# Substitutions in a minibinder against a DUF1850 domain-containing protein

A tryptophan on one of the target's strands is the most distinctive residue of this site, presenting a broad indole ring next to a second tryptophan and a glutamate. The target is a DUF1850 domain-containing protein from Betaproteobacteria, possibly just one domain of it, and the binder is a 64-residue minibinder. All structures and binding effects here are model predictions, and experiments might show something different.

Target sequence: MLCLASGGAKAVLAIASFTLAWQHSVEKIRWEESYRVEAGALVLEEARVQGSGAGIEPPLASVLKDGFWRWQPRQAMPELLLTRSEFTPDYQFCTRDRCQPLAEIVPPAAAVTRLWACDKNMQAN

Starting binder sequence: MIYYLEEIEWWTEASPVEYSVRDKDGNTKYYIEEDRVFDIDGNFVAYYKENLIEVDGEEILLVP

Modelled complex:
């Protein structure tokens, strides 16, 4: 399960994977990060940055494919801490081929939104 | 008072919060991104400057 919380706003999703997509604030270049939901961890499986080349230097092991530089960090983490604001463009939250603004799942009731792997029988923390 | 500054090693481009702040018992009290301090609910509460924050009139020294 994926848990999401921002201030008093909470959501729980029965999903095994998701993608966060957003534009880099300076370059207006699209970034995407794809995660797998594991027991007690989120695993960043692939990071992608739009291959326009302007102002962005991808890792040496990255590969250009389908208009994006791609690499596979395979980094596990206990949570994600997203900084969000009603005055800046939001993250897009994507599952399979469907994307929606993250605010439709959990509004940015506070400046930081926490995402973590949770059990189906546990409350959002 | 004194709390402990800890670098978040799992930082990603989507998750830009850089530090957590823990009390002496290891409880997370704040998060820090750049010069901004947030409480555990994610609300902005202070600016971070020279290893010091001031919350509700209390000065807190942050040690690594």
């Amino acid at each position: 399960m994926l848990c999401l919380a921002s201030g008093g706003a909470k959501a729980v999703l029965a999903i095994a994977s998701f993608t966060l997509a957003w534009q880099h604030s300076v370059e207006k270049i699209r970034w995407e990060e794809s995660y797998r939901v594991e027991a007690g961890a989120l695993v960043l499986e692939e990071a992608r940055v739009q291959g326009s080349g302007a102002g962005i230097e991808p890792p040496l092991a990255s590969v250009l494919k389908d208009g994006f530089w791609r690499w596979q960090p395979r980094q596990a983490m206990p949570e994600l801490l997203l900084t969000r604001s009603e005055f800046t463009p939001d993250y897009q939250f994507c599952t399979r081929d469907r994307c929606q603004p993250l605010a439709e799942i959990v509004p940015p009731a506070a400046a930081v939104t926490r995402l973590w792997a949770c059990d189906k029988n546990m409350q959002a923390n | 008072m004194i709390y402990y500054l800890e670098e978040i090693e799992w930082w990603t481009e989507a998750s830009p919060v850089e530090y957590s702040v823990r009390d002496k018992d290891g409880n997370t009290k704040y998060y820090i991104e750049e010069d901004r301090v947030f409480d555990i609910d994610g609300n902005f509460v202070a600016y971070y400057k020279e290893n010091l924050i001031e919350v509700d009139g209390e000065e807190i020294l942050l040690v690594p």

In the starting model, the binder's loop from Trp10 to Val17 ran across the site, with Glu13 and Ala14 against that tryptophan, the target's Trp22. Elsewhere, the binder's Phe38, Asp41 and Gly42 met the target around Gly7, Ala111 and Val112. Each trial was built on and compared with the incumbent, meaning the best design up to that point.

## Trial 1: E13F and A14Q

Binding was evaluated for E13F with A14Q, which together hurt predicted binding. In the incumbent, both loop residues packed on the target's Trp22 and made backbone hydrogen bonds to its Glu33. Glu13 also lay against the target's Trp31, and Ala14 bonded to its Tyr91. The variant had no reliable pose. Two larger side chains may have crowded this spot, though neither could be blamed individually.

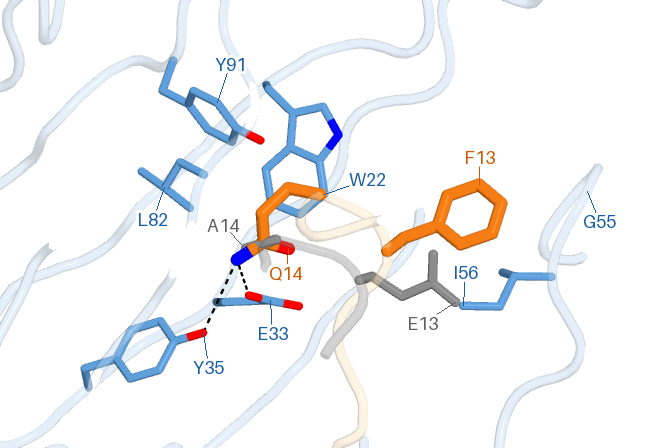
E13F and A14Q near the target's Trp22, Glu33 and Tyr91, with old side chains in gray, new ones in orange and target residues in blue. Only one of the repeated predictions is pictured each time, with dashes for its possible hydrogen bonds; the text follows the consensus of the predictions, so the two can differ.

## Trial 2: S20Y

For the S20Y variant, predicted affinity rose relative to the incumbent. Ser20, on the binder's second strand, had no consistent contact with the target. Tyrosine packed on the target's Glu79 and hydrogen-bonded to it, probably because its long ring could carry a hydroxyl across a gap that serine could not span. S20Y was carried forward.

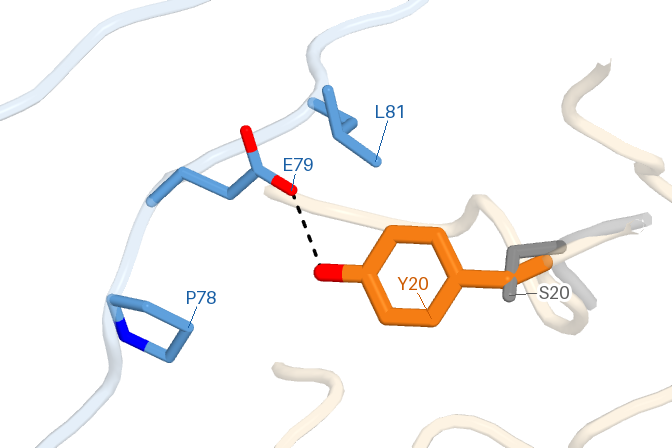
S20Y beside the target's Pro78, Glu79 and Leu81.

## Trial 3: A14L, V17M, Y31Q and G42Q

Once A14L, V17M, Y31Q and G42Q were introduced, the design became a much weaker binder in the prediction. Besides Ala14 on the target's Trp22, the set disturbed Val17 and Tyr31, both on the target's Leu81, and Gly42, whose backbone paired with the target's Ala111 and Val112. No dependable pose emerged, and the damage could have come from any of these places.

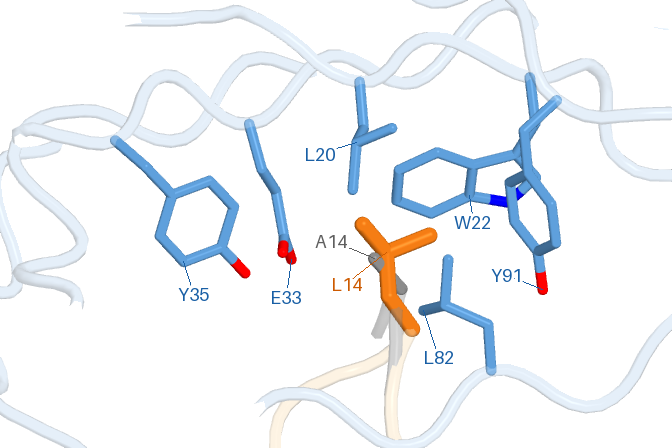
A14L among the target's Leu20, Trp22, Glu33 and Tyr91.

## Trial 4: E13Y, Y20H, E33K and N43M

The binder bearing E13Y, Y20H, E33K and N43M was predicted to underperform the incumbent by a wide margin. Glu13 had rested on the target's tryptophans, and Tyr20 had reached its Glu79. The binder's own Glu33 had packed on the target's Thr83, while Asn43 only grazed Ala109 and Ala110. With a charge reversal, several changes of shape and no trustworthy pose, the cause stayed unresolved.

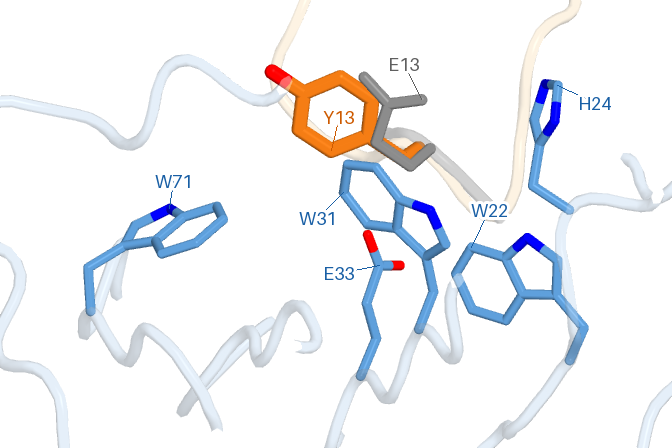
E13Y near the target's Trp22, His24, Trp31 and Glu33.

## Trial 5: V17I

When V17I was introduced into the incumbent, predicted binding held about steady. Valine and isoleucine both packed on the target's Leu81. Both are branched and hydrophobic, and the extra carbon found no new partner, so the incumbent kept Val17.

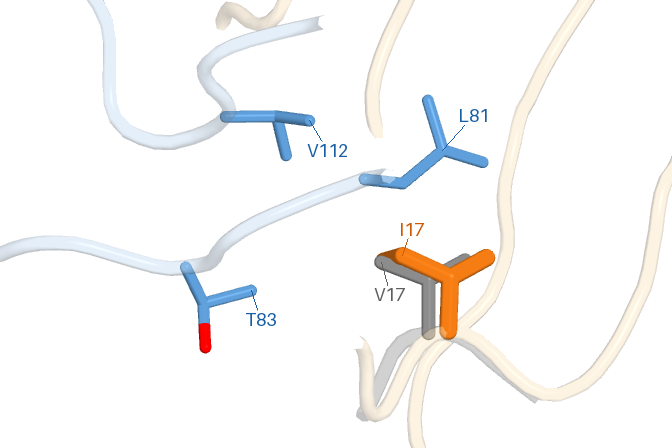
V17I beside the target's Leu81, Thr83 and Val112.

## Trial 6: W10H, S15Y, P16K and V17Y

Bearing W10H, S15Y, P16K and V17Y, the binder was predicted to bind far less strongly. Trp10 had covered the target's Gln75, Met77 and Pro78. Ser15 had packed on its Leu80 and bonded to the backbone of Leu81, while Pro16 and Val17 lay on Thr83 and Leu81, respectively. The variant could not be placed with confidence, perhaps because so much of the loop's shape had changed at once.

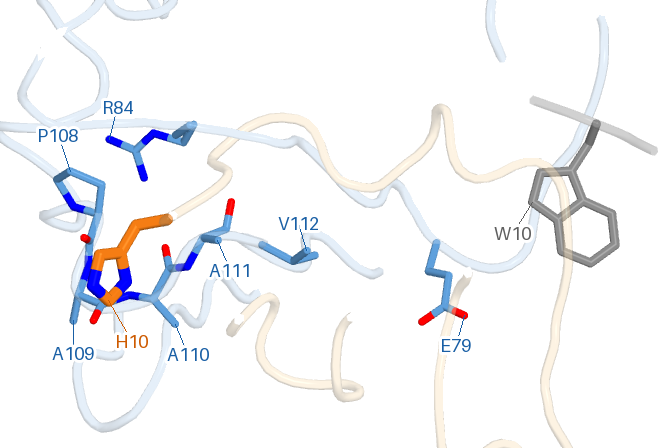
W10H, with the variant laid onto the earlier design's pose and the target's Glu79, Arg84 and Pro108 through Val112 drawn.

## Trial 7: A14V

A14V was evaluated alone and badly hurt predicted binding. Alanine had set its methyl group against the target's Trp22 while its backbone bonded to Glu33 and Tyr91. Valine left no convincing pose. Since it is also nonpolar, its extra bulk, branching close to the backbone, was the likely problem.

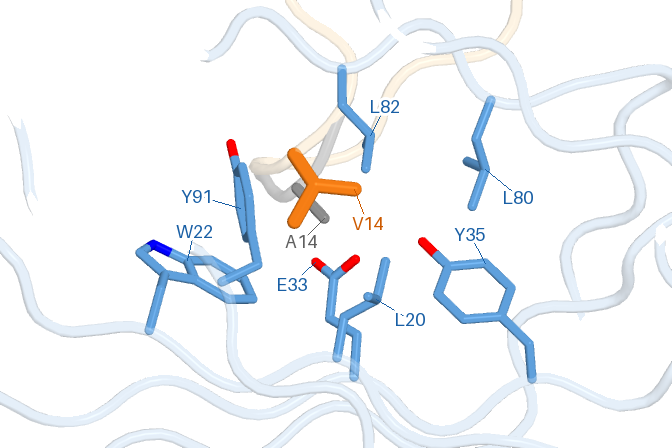
A14V among the target's Leu20, Trp22, Glu33, Tyr35 and Tyr91.

## Trial 8: W11Y

For the W11Y variant, predicted affinity stayed roughly level. The binder's Trp11 had no steady partner, and tyrosine merely brushed the target's Gln75. Neither ring seemed to contribute much to the interface, and the substitution was not kept at this point.

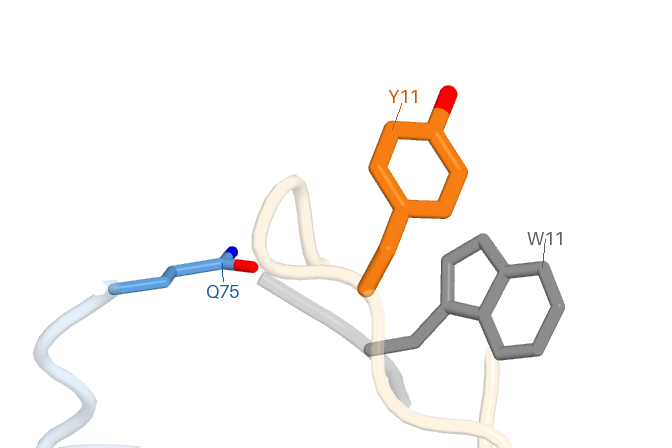
W11Y near the target's Gln75.

## Trial 9: A14E

Once A14E was introduced, the design became a far weaker binder in the model. Ala14's fit against the target's Trp22 gave way to an uncertain pose. A carboxylate near the target's Glu33 could be repelled, but neutral valine had also fared badly, so lack of room was the simpler shared explanation.

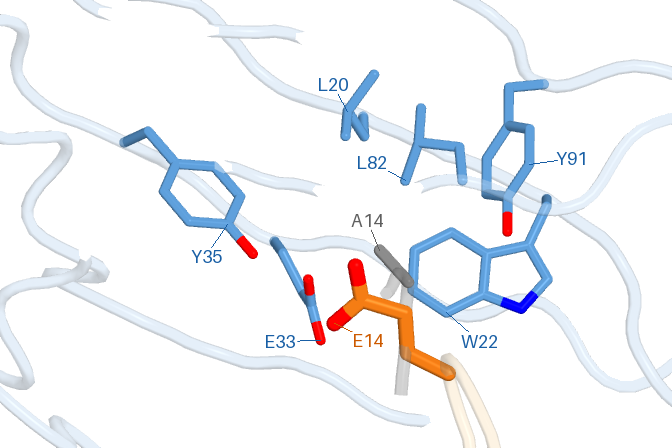
A14E among the target's Trp22, Glu33, Tyr35 and Tyr91.

## Trial 10: E13Y

The binder bearing E13Y alone fell far short of the incumbent in predicted binding. Glutamate had packed on the target's Trp22 and Trp31, and tyrosine yielded no reliable pose. An aromatic ring can look like a natural partner for tryptophans, but this one may have been too bulky to fit. This substitution could by itself have accounted for trial 4.

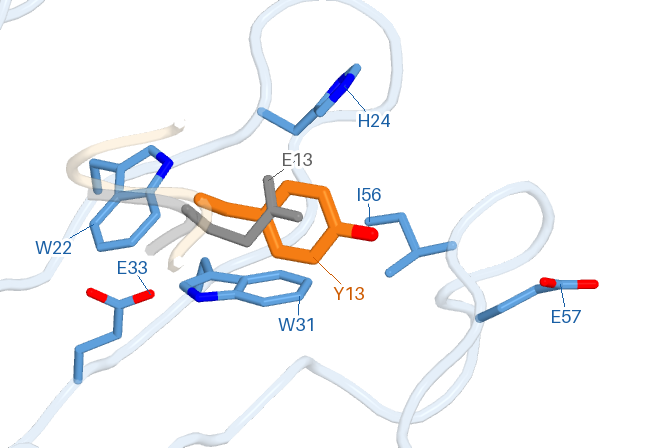
E13Y beside the target's Trp22, His24, Trp31 and Glu33.

## Trial 11: E13P

When E13P was introduced into the incumbent, predicted binding improved. Proline kept the packing on the target's Trp22 and Trp31 but lost the backbone hydrogen bond to its Glu33, as expected for a residue with no amide hydrogen. Its compact ring often sits well on aromatic faces and may also have stiffened the loop. E13P was carried forward.

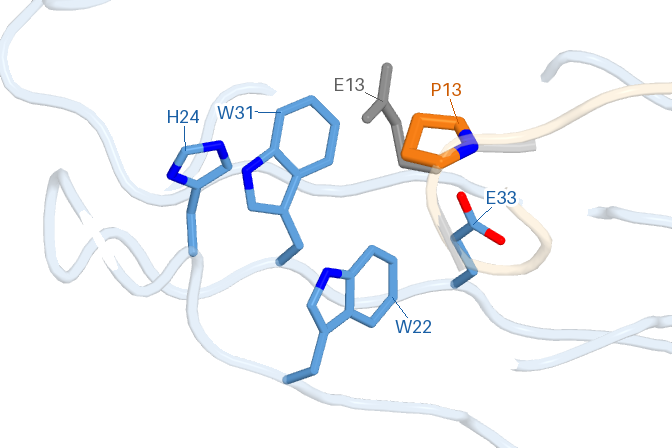
E13P beside the target's Trp22, His24, Trp31 and Glu33.

## Trial 12: E33L and N43F

Bearing E33L and N43F, the binder was predicted to bind more strongly. On the binder's third strand, Leu33 still packed on the target's Thr83 but gave up glutamate's hydrogen bond to it. In the loop, Asn43 had only skimmed the target's Ala109 and Ala110, whereas Phe43 packed on Gly7 and Ala110. Such small residues leave room for a ring to lie close, which offered a plausible reason for the gain. Neither substitution was tested alone, and both were kept.

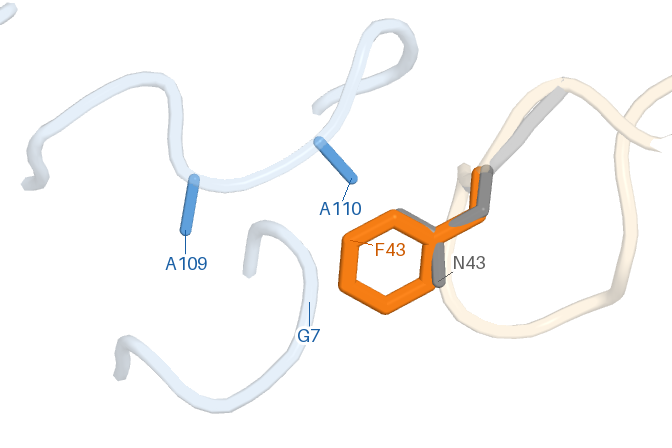
N43F near the target's Gly7, Ala109 and Ala110.

## Trial 13: W11Y, V17I, D41Y and Y48R

Binding was evaluated for W11Y, V17I, D41Y and Y48R, which together helped in the prediction. The contacts did little to explain it. Position 11 still brushed the target's Gln75, position 17 still packed on Leu81, and position 41 kept its backbone bond to Gly7. Position 48 had no steady contact either way, and the binder's Leu33 lost its packing on the target's Thr83.

W11Y and V17I had each been neutral earlier, which hinted at D41Y, Y48R or a combined effect without settling the matter. All four were carried forward.

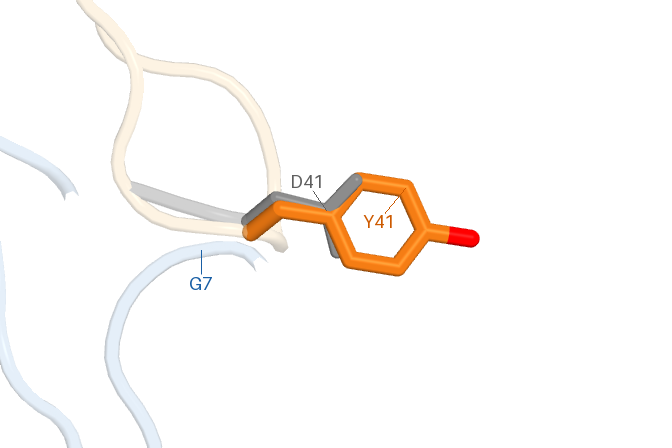
D41Y beside the target's Gly7.

## Trial 14: P13E

For the P13E variant, predicted affinity remained about level with the incumbent. The restored glutamate packed on the target's Trp22 and Trp31, regained the backbone bond to its Glu33 and added a hydrogen bond to His24. The binder's Thr12 also picked up packing on the target's Leu44.

Proline's earlier advantage thus did not recur in this background. Polar bonds and a rigid ring may have been comparable ways of holding this position. Pro13 stayed.

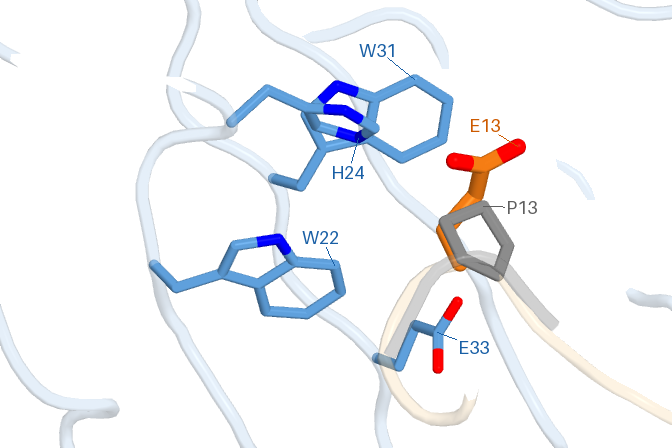
P13E beside the target's Trp22, His24, Trp31 and Glu33.

## Trial 15: S15F

Once S15F was introduced, the design became a much weaker binder by prediction. Serine had packed on the target's Leu80 and hydrogen-bonded to the backbone of Leu81. Phenylalanine made no steady contact, and the binder's Thr12 lost its bond to the target's Tyr35. Despite the leucines nearby, this spot seemed to need a small polar side chain, and the large ring probably displaced the loop.

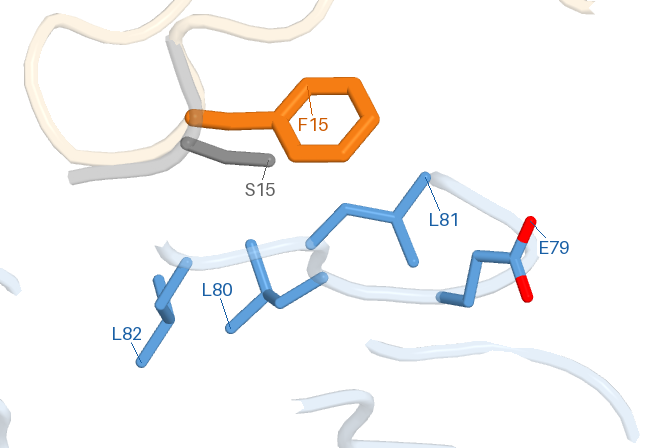
S15F near the target's Glu79, Leu80, Leu81 and Leu82.

## Trial 16: A14W and Y20V

The binder bearing A14W and Y20V was predicted to underperform the incumbent greatly. Trp14 packed on the target's Trp22, Trp31 and Glu33 and hydrogen-bonded to that glutamate, but alanine's backbone bond to Tyr91 was gone. Val20 kept only a glancing contact with the target's Glu79.

The binder's Tyr41 gained packing on the target's Gly7, yet Thr12 lost its bond to Tyr35, Pro13 came off Trp22, and Ser15 came off Leu80. The indole seemed to have made its own contacts at its neighbors' expense, although Y20V complicated that reading.

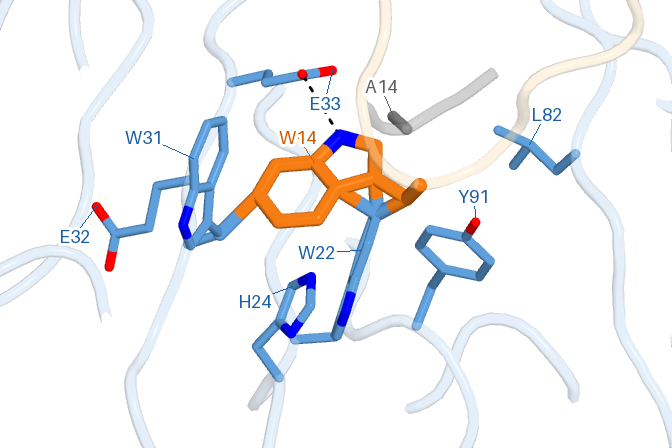
A14W among the target's Trp22, Trp31, Glu33 and Tyr91.

## Trial 17: T12Y, P13K, S15W and Y31H

When T12Y, P13K, S15W and Y31H were introduced, predicted binding declined sharply. Thr12 had hydrogen-bonded to the target's Glu33 and Tyr35 while packing on Met77. Pro13 had rested on the target's tryptophans, Ser15 on its Leu80 and Tyr31 on its Leu81. No credible pose was found. S15W was a reasonable suspect after the phenylalanine result, but its effect was not isolated.

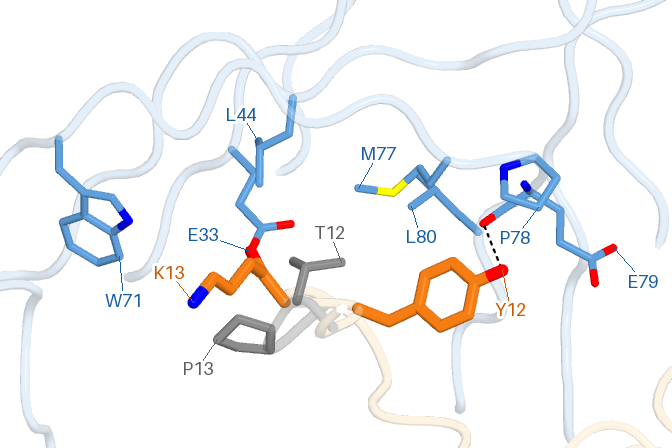
T12Y and P13K, with the target's Glu33, Leu44, Met77 and Leu80 among the residues drawn.

## Trial 18: Y20V

Bearing Y20V alone, the binder was predicted to bind less strongly. Short and lacking a hydroxyl, valine lost both the packing and the hydrogen bond to the target's Glu79, supporting the idea that this position needed reach. The drop was smaller than in trial 16, suggesting that A14W had done additional harm there. Tyr20 was retained.

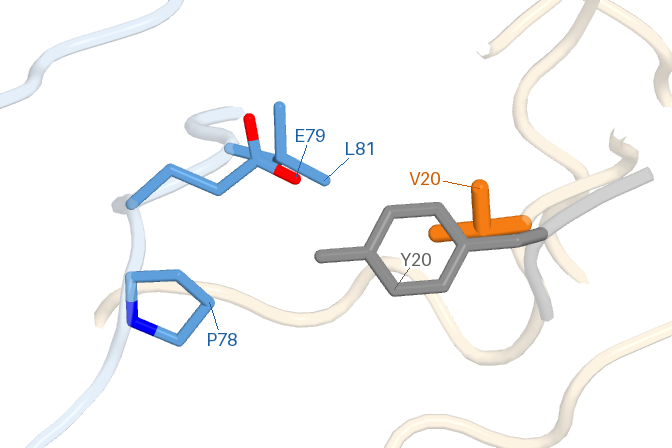
Y20V beside the target's Pro78, Glu79 and Leu81.

## The final design and what the target wants

The best design came from trial 13 and carried W11Y, E13P, V17I, S20Y, E33L, D41Y, N43F and Y48R. It was predicted to bind far better than the starting binder, with a confidently modelled interface.

Final binder sequence: MIYYLEEIEWYTPASPIEYYVRDKDGNTKYYILEDRVFDIYGFFVAYRKENLIEVDGEEILLVP

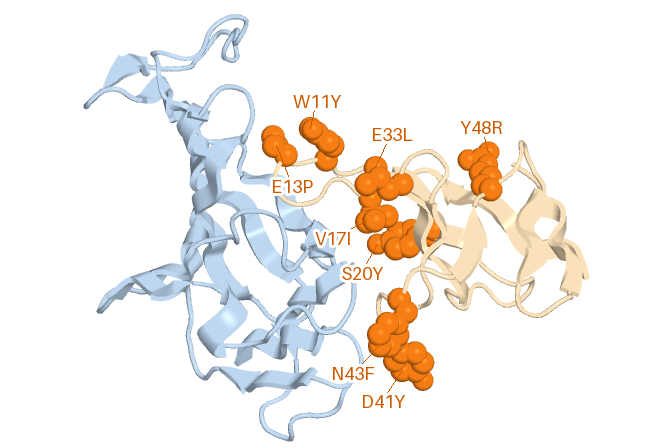
The whole final complex, with the target in pale blue, the binder in pale orange and side chains that differ from the start as orange spheres.

The predictions favored a closely fitted loop at binder positions 12 to 15. That meant proline or glutamate at 13 against the target's Trp22 and Trp31, alanine at 14 against Trp22, and serine at 15 to reach the backbone of Leu81. Thr12, never varied alone, supplied hydrogen bonds to the target's Glu33 and Tyr35.

Around that loop, the models favored tyrosine at 20 for the target's Glu79 and accepted valine or isoleucine at 17 for Leu81. The binder's Trp10, Pro16, Tyr31 and Phe38 provided further packing, though their individual importance was untested. The backbone at 41 and 42 paired with the target's Gly7, Ala111 and Val112, and Phe43, gained together with Leu33, added a ring over Gly7 and Ala110.

The predictions argued against shortening position 20, putting an aromatic ring at 13 or 15, or placing anything larger than alanine at 14. They favored added bulk at the edges of the site and a snug, unenlarged loop at its center.